The starting design is an 85-residue minibinder whose second and third helices lie against a mostly helical surface of its target, a TusA family sulfurtransferase. All structures and binding effects described here are computed predictions, not measurements.

Target sequence: MNAAVPAASGGGDQTPEEAPEQIAIAACLDLVGTPCPLNFIRTRLALERIPDGAWLQVDLDPGEPLTMVSQGIAADGHGLRQAARNDGSVRLWIRRHGA

Starting design: SREFERFVRENSPEIRERLRRLEEIVRRNPGDEEARFYEMYLRKMYEGMLEARRGGEYTEEDRREHIKIMREPMRDAKDFIRRNQ

Predicted complex (target, then binder):
Amino acid sequence: MNAAVPAASGGGDQTPEEAPEQIAIAACLDLVGTPCPLNFIRTRLALERIPDGAWLQVDLDPGEPLTMVSQGIAADGHGLRQAARNDGSVRLWIRRHGA
Amino acid sequence: SREFERFVRENSPEIRERLRRLEEIVRRNPGDEEARFYEMYLRKMYEGMLEARRGGEYTEEDRREHIKIMREPMRDAKDFIRRNQ
């Protein structure tokens, strides 16, 4: 209770897990303005060209582009992180096979 | 390319049939995100092939990759339709 509060304010870390500065990017794609499915095809081509476990950065339009690429990539077993950008685009970091 | 055109011609009937079934599932269940994804995936991949036939931004490398991965949305649609009958 309040009277027995430990000196450390510890507890589970509930901060969202986002650490983009720790990601070593093997390749970058700017696909803002690129329509579906070309955006997805090019994402897949880029993933084939980086080592297993490496990260690909992709910038996309929100909406169908984001949905198609993010869900298609997740279905293939790749890891995925995303962040909205100030210009309305979305940045993805895709880890080949999530390893 | 000739391979790309042949693929589209030979597979369009089956793709259109699966799209019709997916559209019906989505219409009956508009909140089903999985159904919406499979319909969108197959639709966008197929419509993109039709546009790529007419030229546009596609390189030959893009076309080869498109053919290579087209089996995935076709297979996924078939399996999903079967699971949701």
């Amino acid at each position: 209770m309040n009277a027995a509060v430990p000196a450390a304010s510890g507890g589970g870390d509930q901060t969202p897990e986002e650490a983009p500065e720790q990601i070593a990017i093997a390749a970058c794609l700017d696909l803002v303005g690129t329509p579906c499915p070309l955006n997805f095809i090019r994402t897949r081509l880029a993933l084939e060209r980086i080592p297993d476990g490496a990260w690909l950065q992709v910038d996309l339009d929100p909406g169908e582009p984001l949905t198609m690429v993010s869900q298609g990539i997740a279905a293939d077993g790749h890891g995925l992180r995303q962040a909205a950008r100030n210009d309305g685009s979305v940045r993805l970091w895709i880890r080949r096979h999530g390893a | 390319s000739r391979e790309f055109e042949r693929f589209v011609r030979e597979n369009s009937p089956e793709i259109r049939e699966r799209l019709r079934r997916l559209e019906e599932i989505v219409r009956r269940n508009p909140g089903d995100e999985e159904a919406r994804f499979y319909e969108m995936y197959l639709r966008k991949m197929y419509e993109g092939m039709l546009e790529a036939r007419r030229g546009g931004e596609y390189t030959e490398e893009d076309r080869r990759e498109h053919i290579k991965i087209m089996r995935e949305p076709m297979r996924d649609a078939k399996d999903f339709i079967r699971r949701n009958q």

Binder helix 2 covers target P37, F40, E64, M68 and Q71. Helix 3 rests on target L38, I41 and L45 and forms salt bridges with target R42, R44, E48 and R49. Substitutions are always in the binder. Each candidate is compared with the parent sequence, the best design so far, and replaces it only by ranking better.

## Candidate 1

E65M replaces a helix 3 glutamate that touches target I41 and L45, close to the like-charged E48. The substitution is predicted to boost binding and is carried forward. Methionine keeps both contacts and adds packing against target R44 and E48, probably relieving repulsion while better suiting the nonpolar patch.

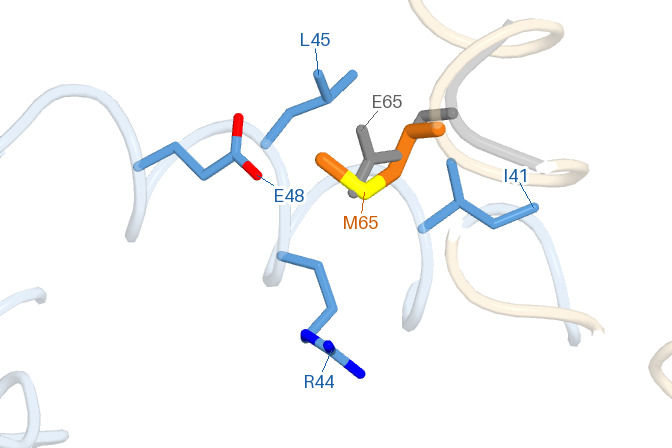
E65M with target I41, R44, L45 and E48, showing the old side chain in gray, the new in orange and target residues in blue. Each close-up shows one of several predicted models, with close polar atoms joined by dashes; a bond that most other predictions lack is treated as absent in the text.

## Candidate 2

F37H changes a helix 2 contact with target Q71, and H66F a helix 3 contact with target I41. The ranking is essentially unchanged. Binder F66 also reaches target P37, but H37 only grazes Q71 and some neighboring packing disappears, so gains and losses may cancel.

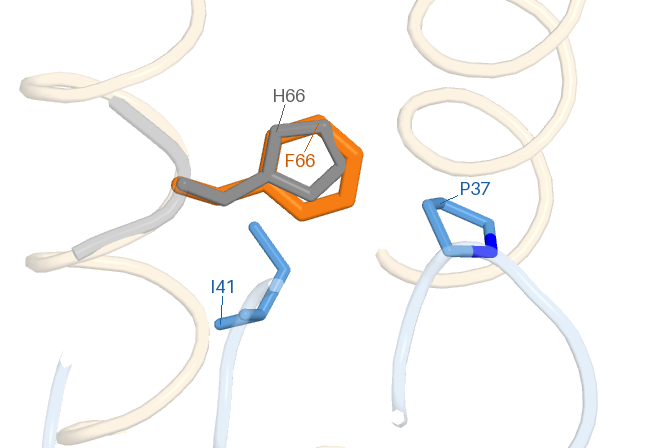
H66F beside target P37 and I41, with the old binder overlaid on the new pose.

## Candidate 3

F37Y adds a hydroxyl to the ring resting on target Q71. Predicted binding stays about level. Tyrosine makes the same contact, suggesting that the hydroxyl contributes little.

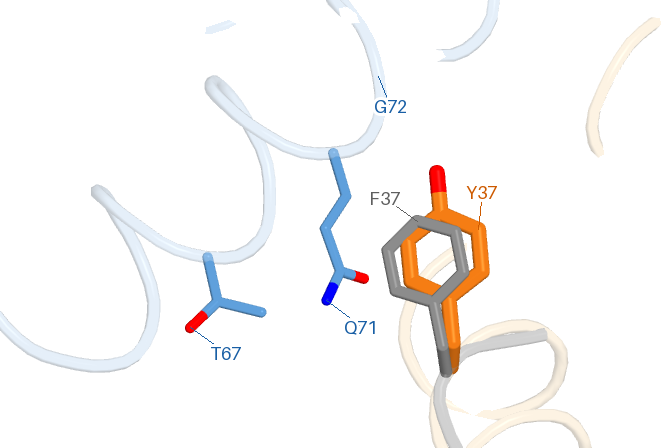
F37Y with target T67, Q71 and G72.

## Candidate 4

M65Y, H66W and E72W put large aromatics into helix 3, where the methionine touches target I41, R44, L45 and E48, the histidine touches I41 and the glutamate pairs with R44. This candidate ranks far worse. No reliable pose emerges, so crowding is only a possible explanation.

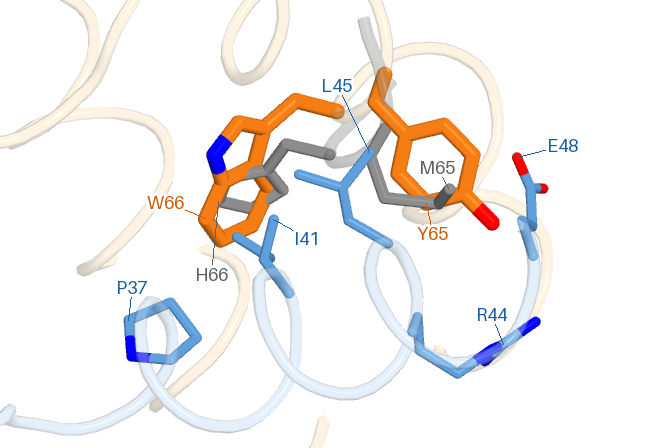
M65Y and H66W overlaid on the earlier pose, with target P37, I41, R44, L45 and E48.

## Candidate 5

K44Y replaces a helix 2 lysine paired with target E64, and E61F a helix 3 glutamate paired with target R49. Together they are predicted to diminish binding greatly. The binder cannot be placed with confidence, perhaps because neither aromatic can form a salt bridge.

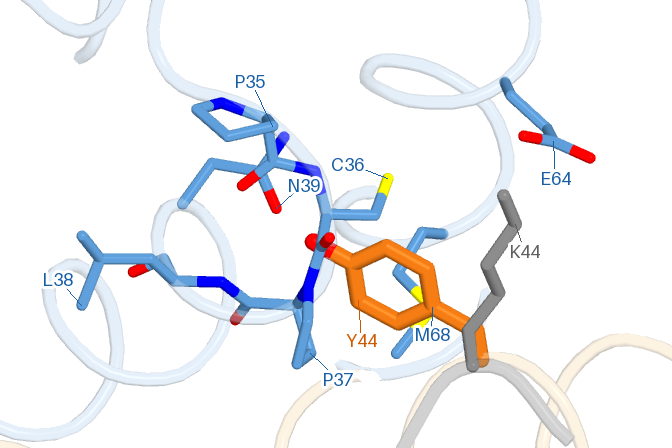
K44Y overlaid on the earlier pose, with target P35 through N39, E64 and M68.

## Candidate 6

M65E restores glutamate where methionine covers target I41, R44, L45 and E48, while H66F alters the adjacent contact with I41. The pair ranks worse. Binder F66 adds target P37, and E65 bridges to target R44 but again approaches E48. Renewed repulsion would be consistent with candidate 1.

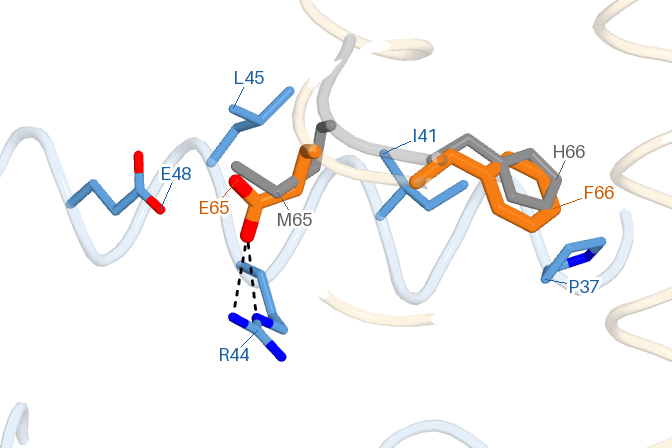
M65E and H66F with target P37, I41, R44, L45 and E48.

## Candidate 7

K44H replaces the lysine that pairs with target E64 and touches M68, and H66F again changes the contact with target I41. Little changes in the ranking. Binder H44 touches target C36 and M68 and hydrogen-bonds to E64, which may compensate for the lost salt bridge. The phenylalanine adds target P37.

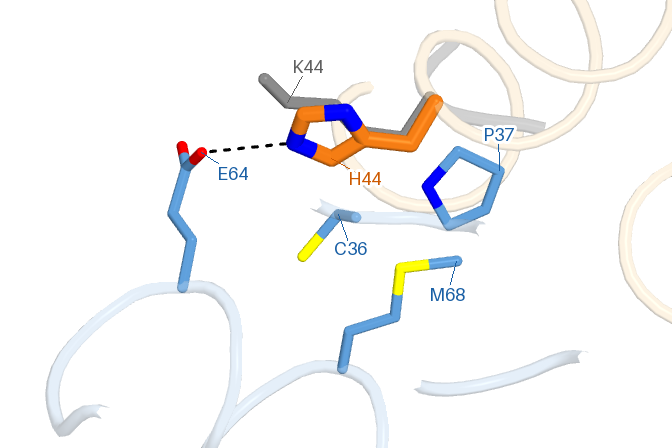
K44H with target C36, P37, E64 and M68.

## Candidate 8

E57L changes a loop residue whose backbone hydrogen-bonds to target R42, while E61M and E72K replace the partners of target R49 and R44. The combination is predicted to diminish binding. Leucine keeps the backbone bond and adds target P35 and L38, but both salt bridges disappear, probably outweighing the new packing.

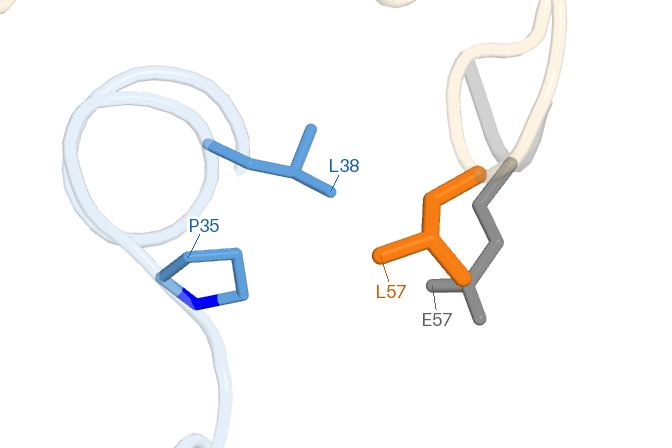
E57L beside target P35 and L38, with the old binder overlaid on the new pose.

## Candidate 9

Y41R replaces a helix 2 ring lying on target F40 and M68. In helix 3, D62E and K68R lengthen the partners of target R42 and E48. The candidate ranks better, and all three substitutions enter the parent sequence. Both salt bridges persist, binder E62 shifts its packing from target L38 to I41, and binder R41 retains target M68. Longer side chains may fit better, although binder E72 loses its bridge and no substitution can be credited alone.

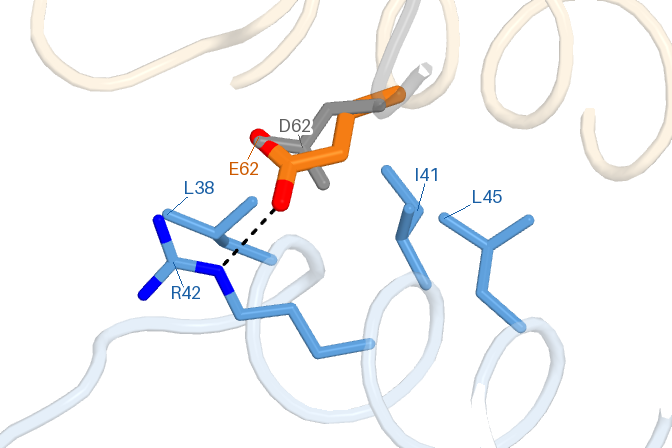
D62E with target L38, I41, R42 and L45.

## Candidate 10

D32S alters a loop residue without steady target contact. In helix 2, M40F replaces a methionine on target E64, and M45T one on target P37 and F40. The result ranks worse. Phenylalanine adds target T67 and M68, but the shorter threonine loses target F40, a plausible cost.

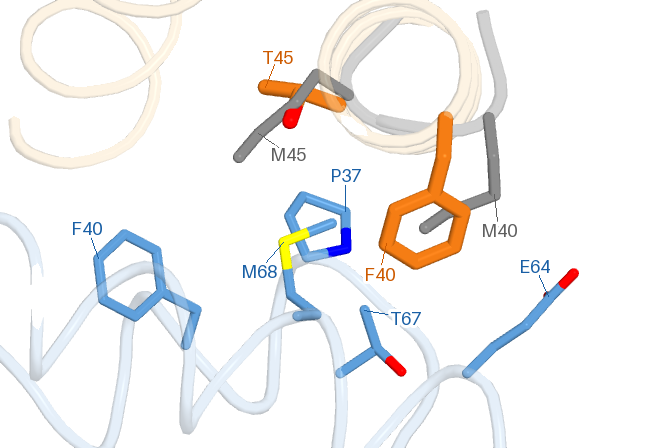
M40F and M45T with target P37, F40, E64, T67 and M68.

## Candidate 11

M40F and M45T recur at the contacts with target E64, P37 and F40, now with R63K at a noncontacting helix 3 position. This version ranks about level with the parent sequence. The two interface residues behave as in candidate 10, so their contacts do not explain the different outcome.

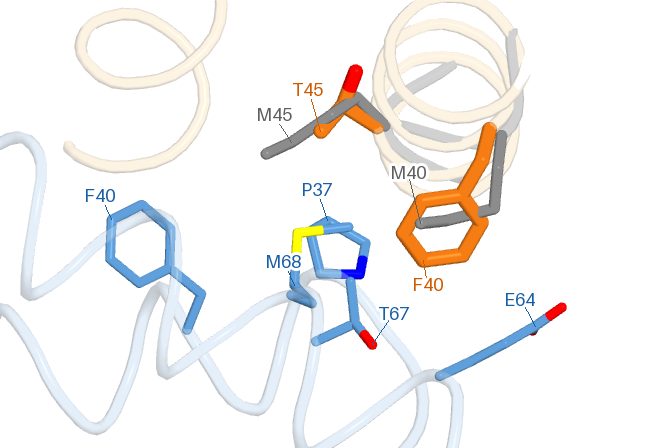
M40F and M45T beside target P37, F40, E64, T67 and M68.

## Candidate 12

R2P and R53Q change noncontacting residues in helices 1 and 2, and H66N replaces the histidine on target P37 and I41. Binding is predicted to diminish sharply. With no dependable pose the cause is uncertain, though proline may disturb the start of helix 1.

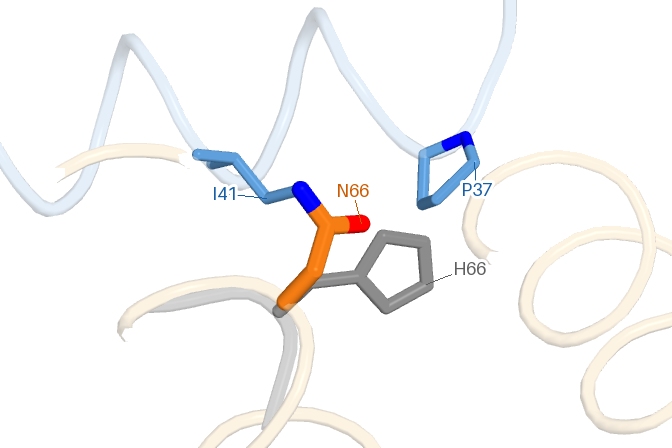
H66N overlaid on the earlier pose, with target P37 and I41.

## Candidate 13

M45F enlarges the residue on target P37 and F40, and R68P replaces the partner of target E48. The candidate ranks worse. Phenylalanine keeps both contacts, whereas proline loses the salt bridge and may distort helix 3, making it the likelier cause.

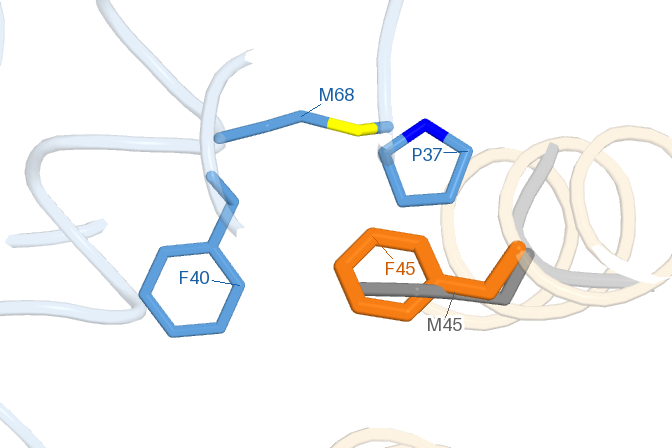
M45F beside target P37, F40 and M68, with the old binder overlaid on the new pose.

## Candidate 14

R21Q removes a helix 1 charge that has no lasting contact with the target. Predicted binding is about the same, presumably because glutamine also stays outside the interface.

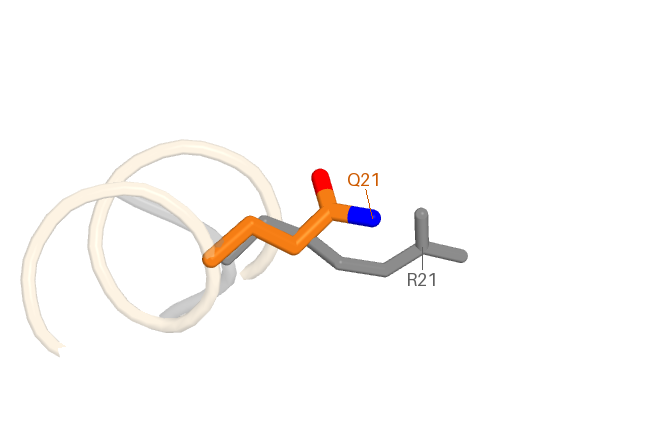
R21Q, with no target residue near enough to draw.

## Candidate 15

M40F changes the contact with target E64, and H66N that with target P37 and I41. The ranking holds steady. Phenylalanine gains target M68, possibly offset by asparagine losing target P37 and binder E61 losing its salt bridge. H66N alone therefore seems unlikely to explain candidate 12.

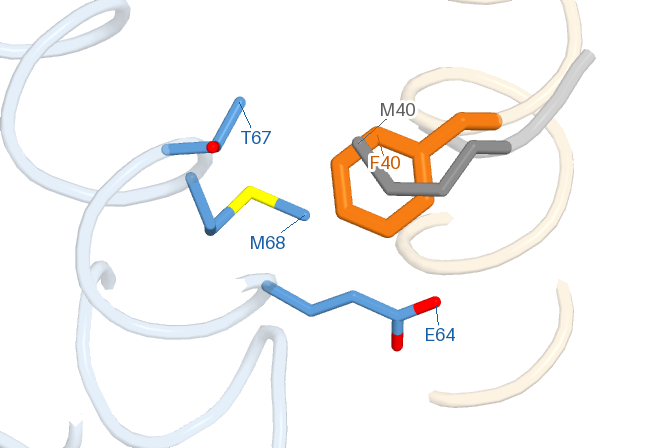
M40F with target E64, T67 and M68.

## Candidate 16

M40F and M45T replace the methionines on target E64 and on P37 and F40, alongside M74L at a noncontacting helix 3 position. These are predicted to diminish binding. Phenylalanine adds target M68, but threonine only brushes P37 and M68, again suggesting that it is too short.

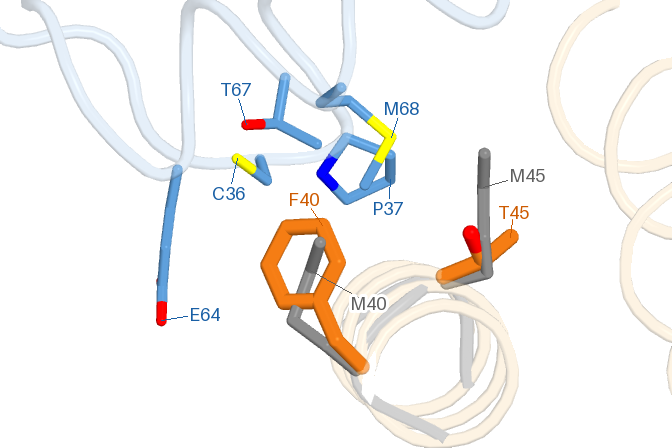
M40F and M45T beside target C36, P37, E64, T67 and M68, with the old binder overlaid on the new pose.

## Candidate 17

R41L changes a contact with target M68, E62Y replaces the partner of target R42, and I69L reshapes a helix 3 residue on target F40, I41 and R44. The set ranks far worse. Binder L41 and Y62 scarcely reach the target, and L69 shifts to target I41 and L45. The lost salt bridge and thinner packing probably both contribute.

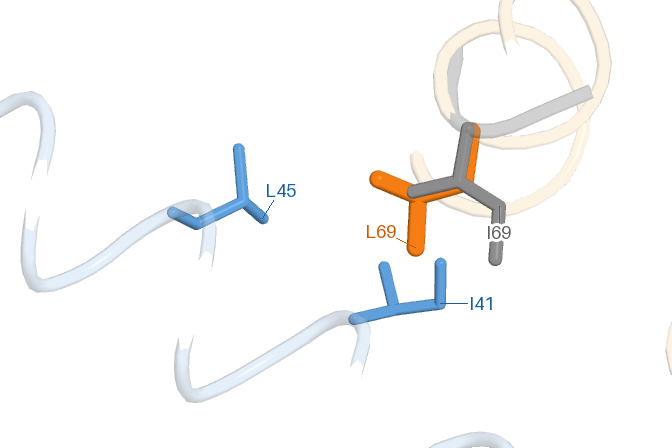
I69L beside target I41 and L45, with the old binder overlaid on the new pose.

## Candidate 18

F37I replaces the ring on target T67 and Q71, H66F the histidine on target P37 and I41, and E72I a glutamate grazing target A75. Together they rank worse. The new residues keep much the same contacts, leaving the decline without a clear explanation.

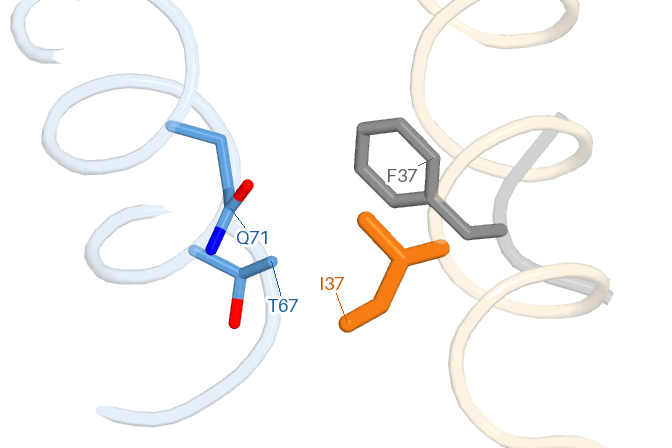
F37I with target T67 and Q71.

## Candidate 19

M40F replaces the methionine on target E64, and P73L a noncontacting proline in helix 3. The pair is predicted to boost binding and is retained. Phenylalanine spans target E64, T67 and M68, binder R41 hydrogen-bonds to the backbone of target M68, and binder E72 regains its bridge to target R44. Binder L73 makes no steady contact, but removing proline may regularize the helix. Neither substitution is tested alone, so their shares are unknown.

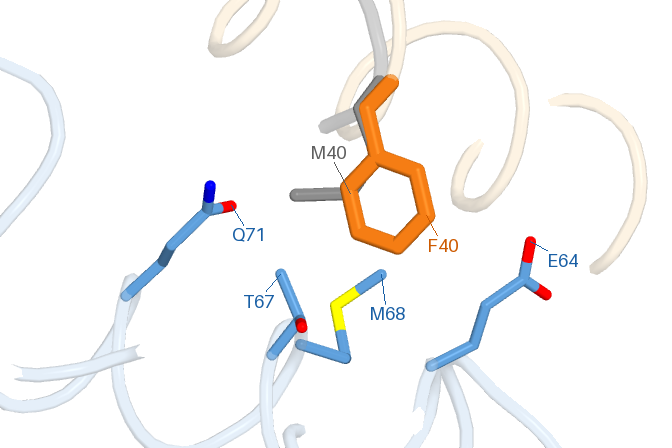
M40F beside target E64, T67, M68 and Q71, with the old binder overlaid on the new pose.

## The final design

Candidate 19 is the best overall, carrying M40F, Y41R, D62E, E65M, K68R and P73L. It ranks far better than the starting design, and its interface is predicted with confidence.

Final sequence: SREFERFVRENSPEIRERLRRLEEIVRRNPGDEEARFYEFRLRKMYEGMLEARRGGEYTEEERRMHIRIMRELMRDAKDFIRRNQ

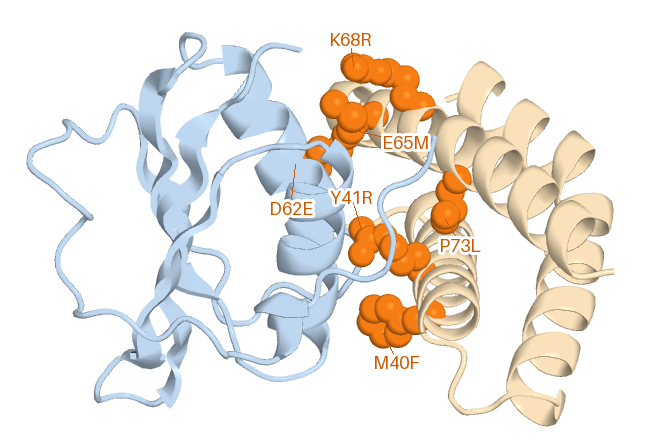
The final complex, with the target pale blue, the binder pale orange and side chains that differ from the start as orange spheres.

The predictions favor nonpolar packing bordered by complementary charges. The clearest preference is for methionine over glutamate at binder position 65, on target I41 and L45, with binder Y58, H66 and I69 also surrounding I41. In helix 2, the favored design sets binder F40 and R41 against target M68 and binder M45 against target P37. Either phenylalanine or tyrosine at binder position 37 suits target Q71.

Around this packing, the predictions favor acidic residues at binder positions 61, 62 and 72, facing target R49, R42 and R44, and basic residues at 44 and 68, facing target E64 and E48, although histidine appears tolerated at 44. Evidence from combined substitutions argues against trading these salt bridges for hydrophobic residues, shortening binder M45 to threonine, loading helix 3 with several large aromatics, or introducing proline into a helix.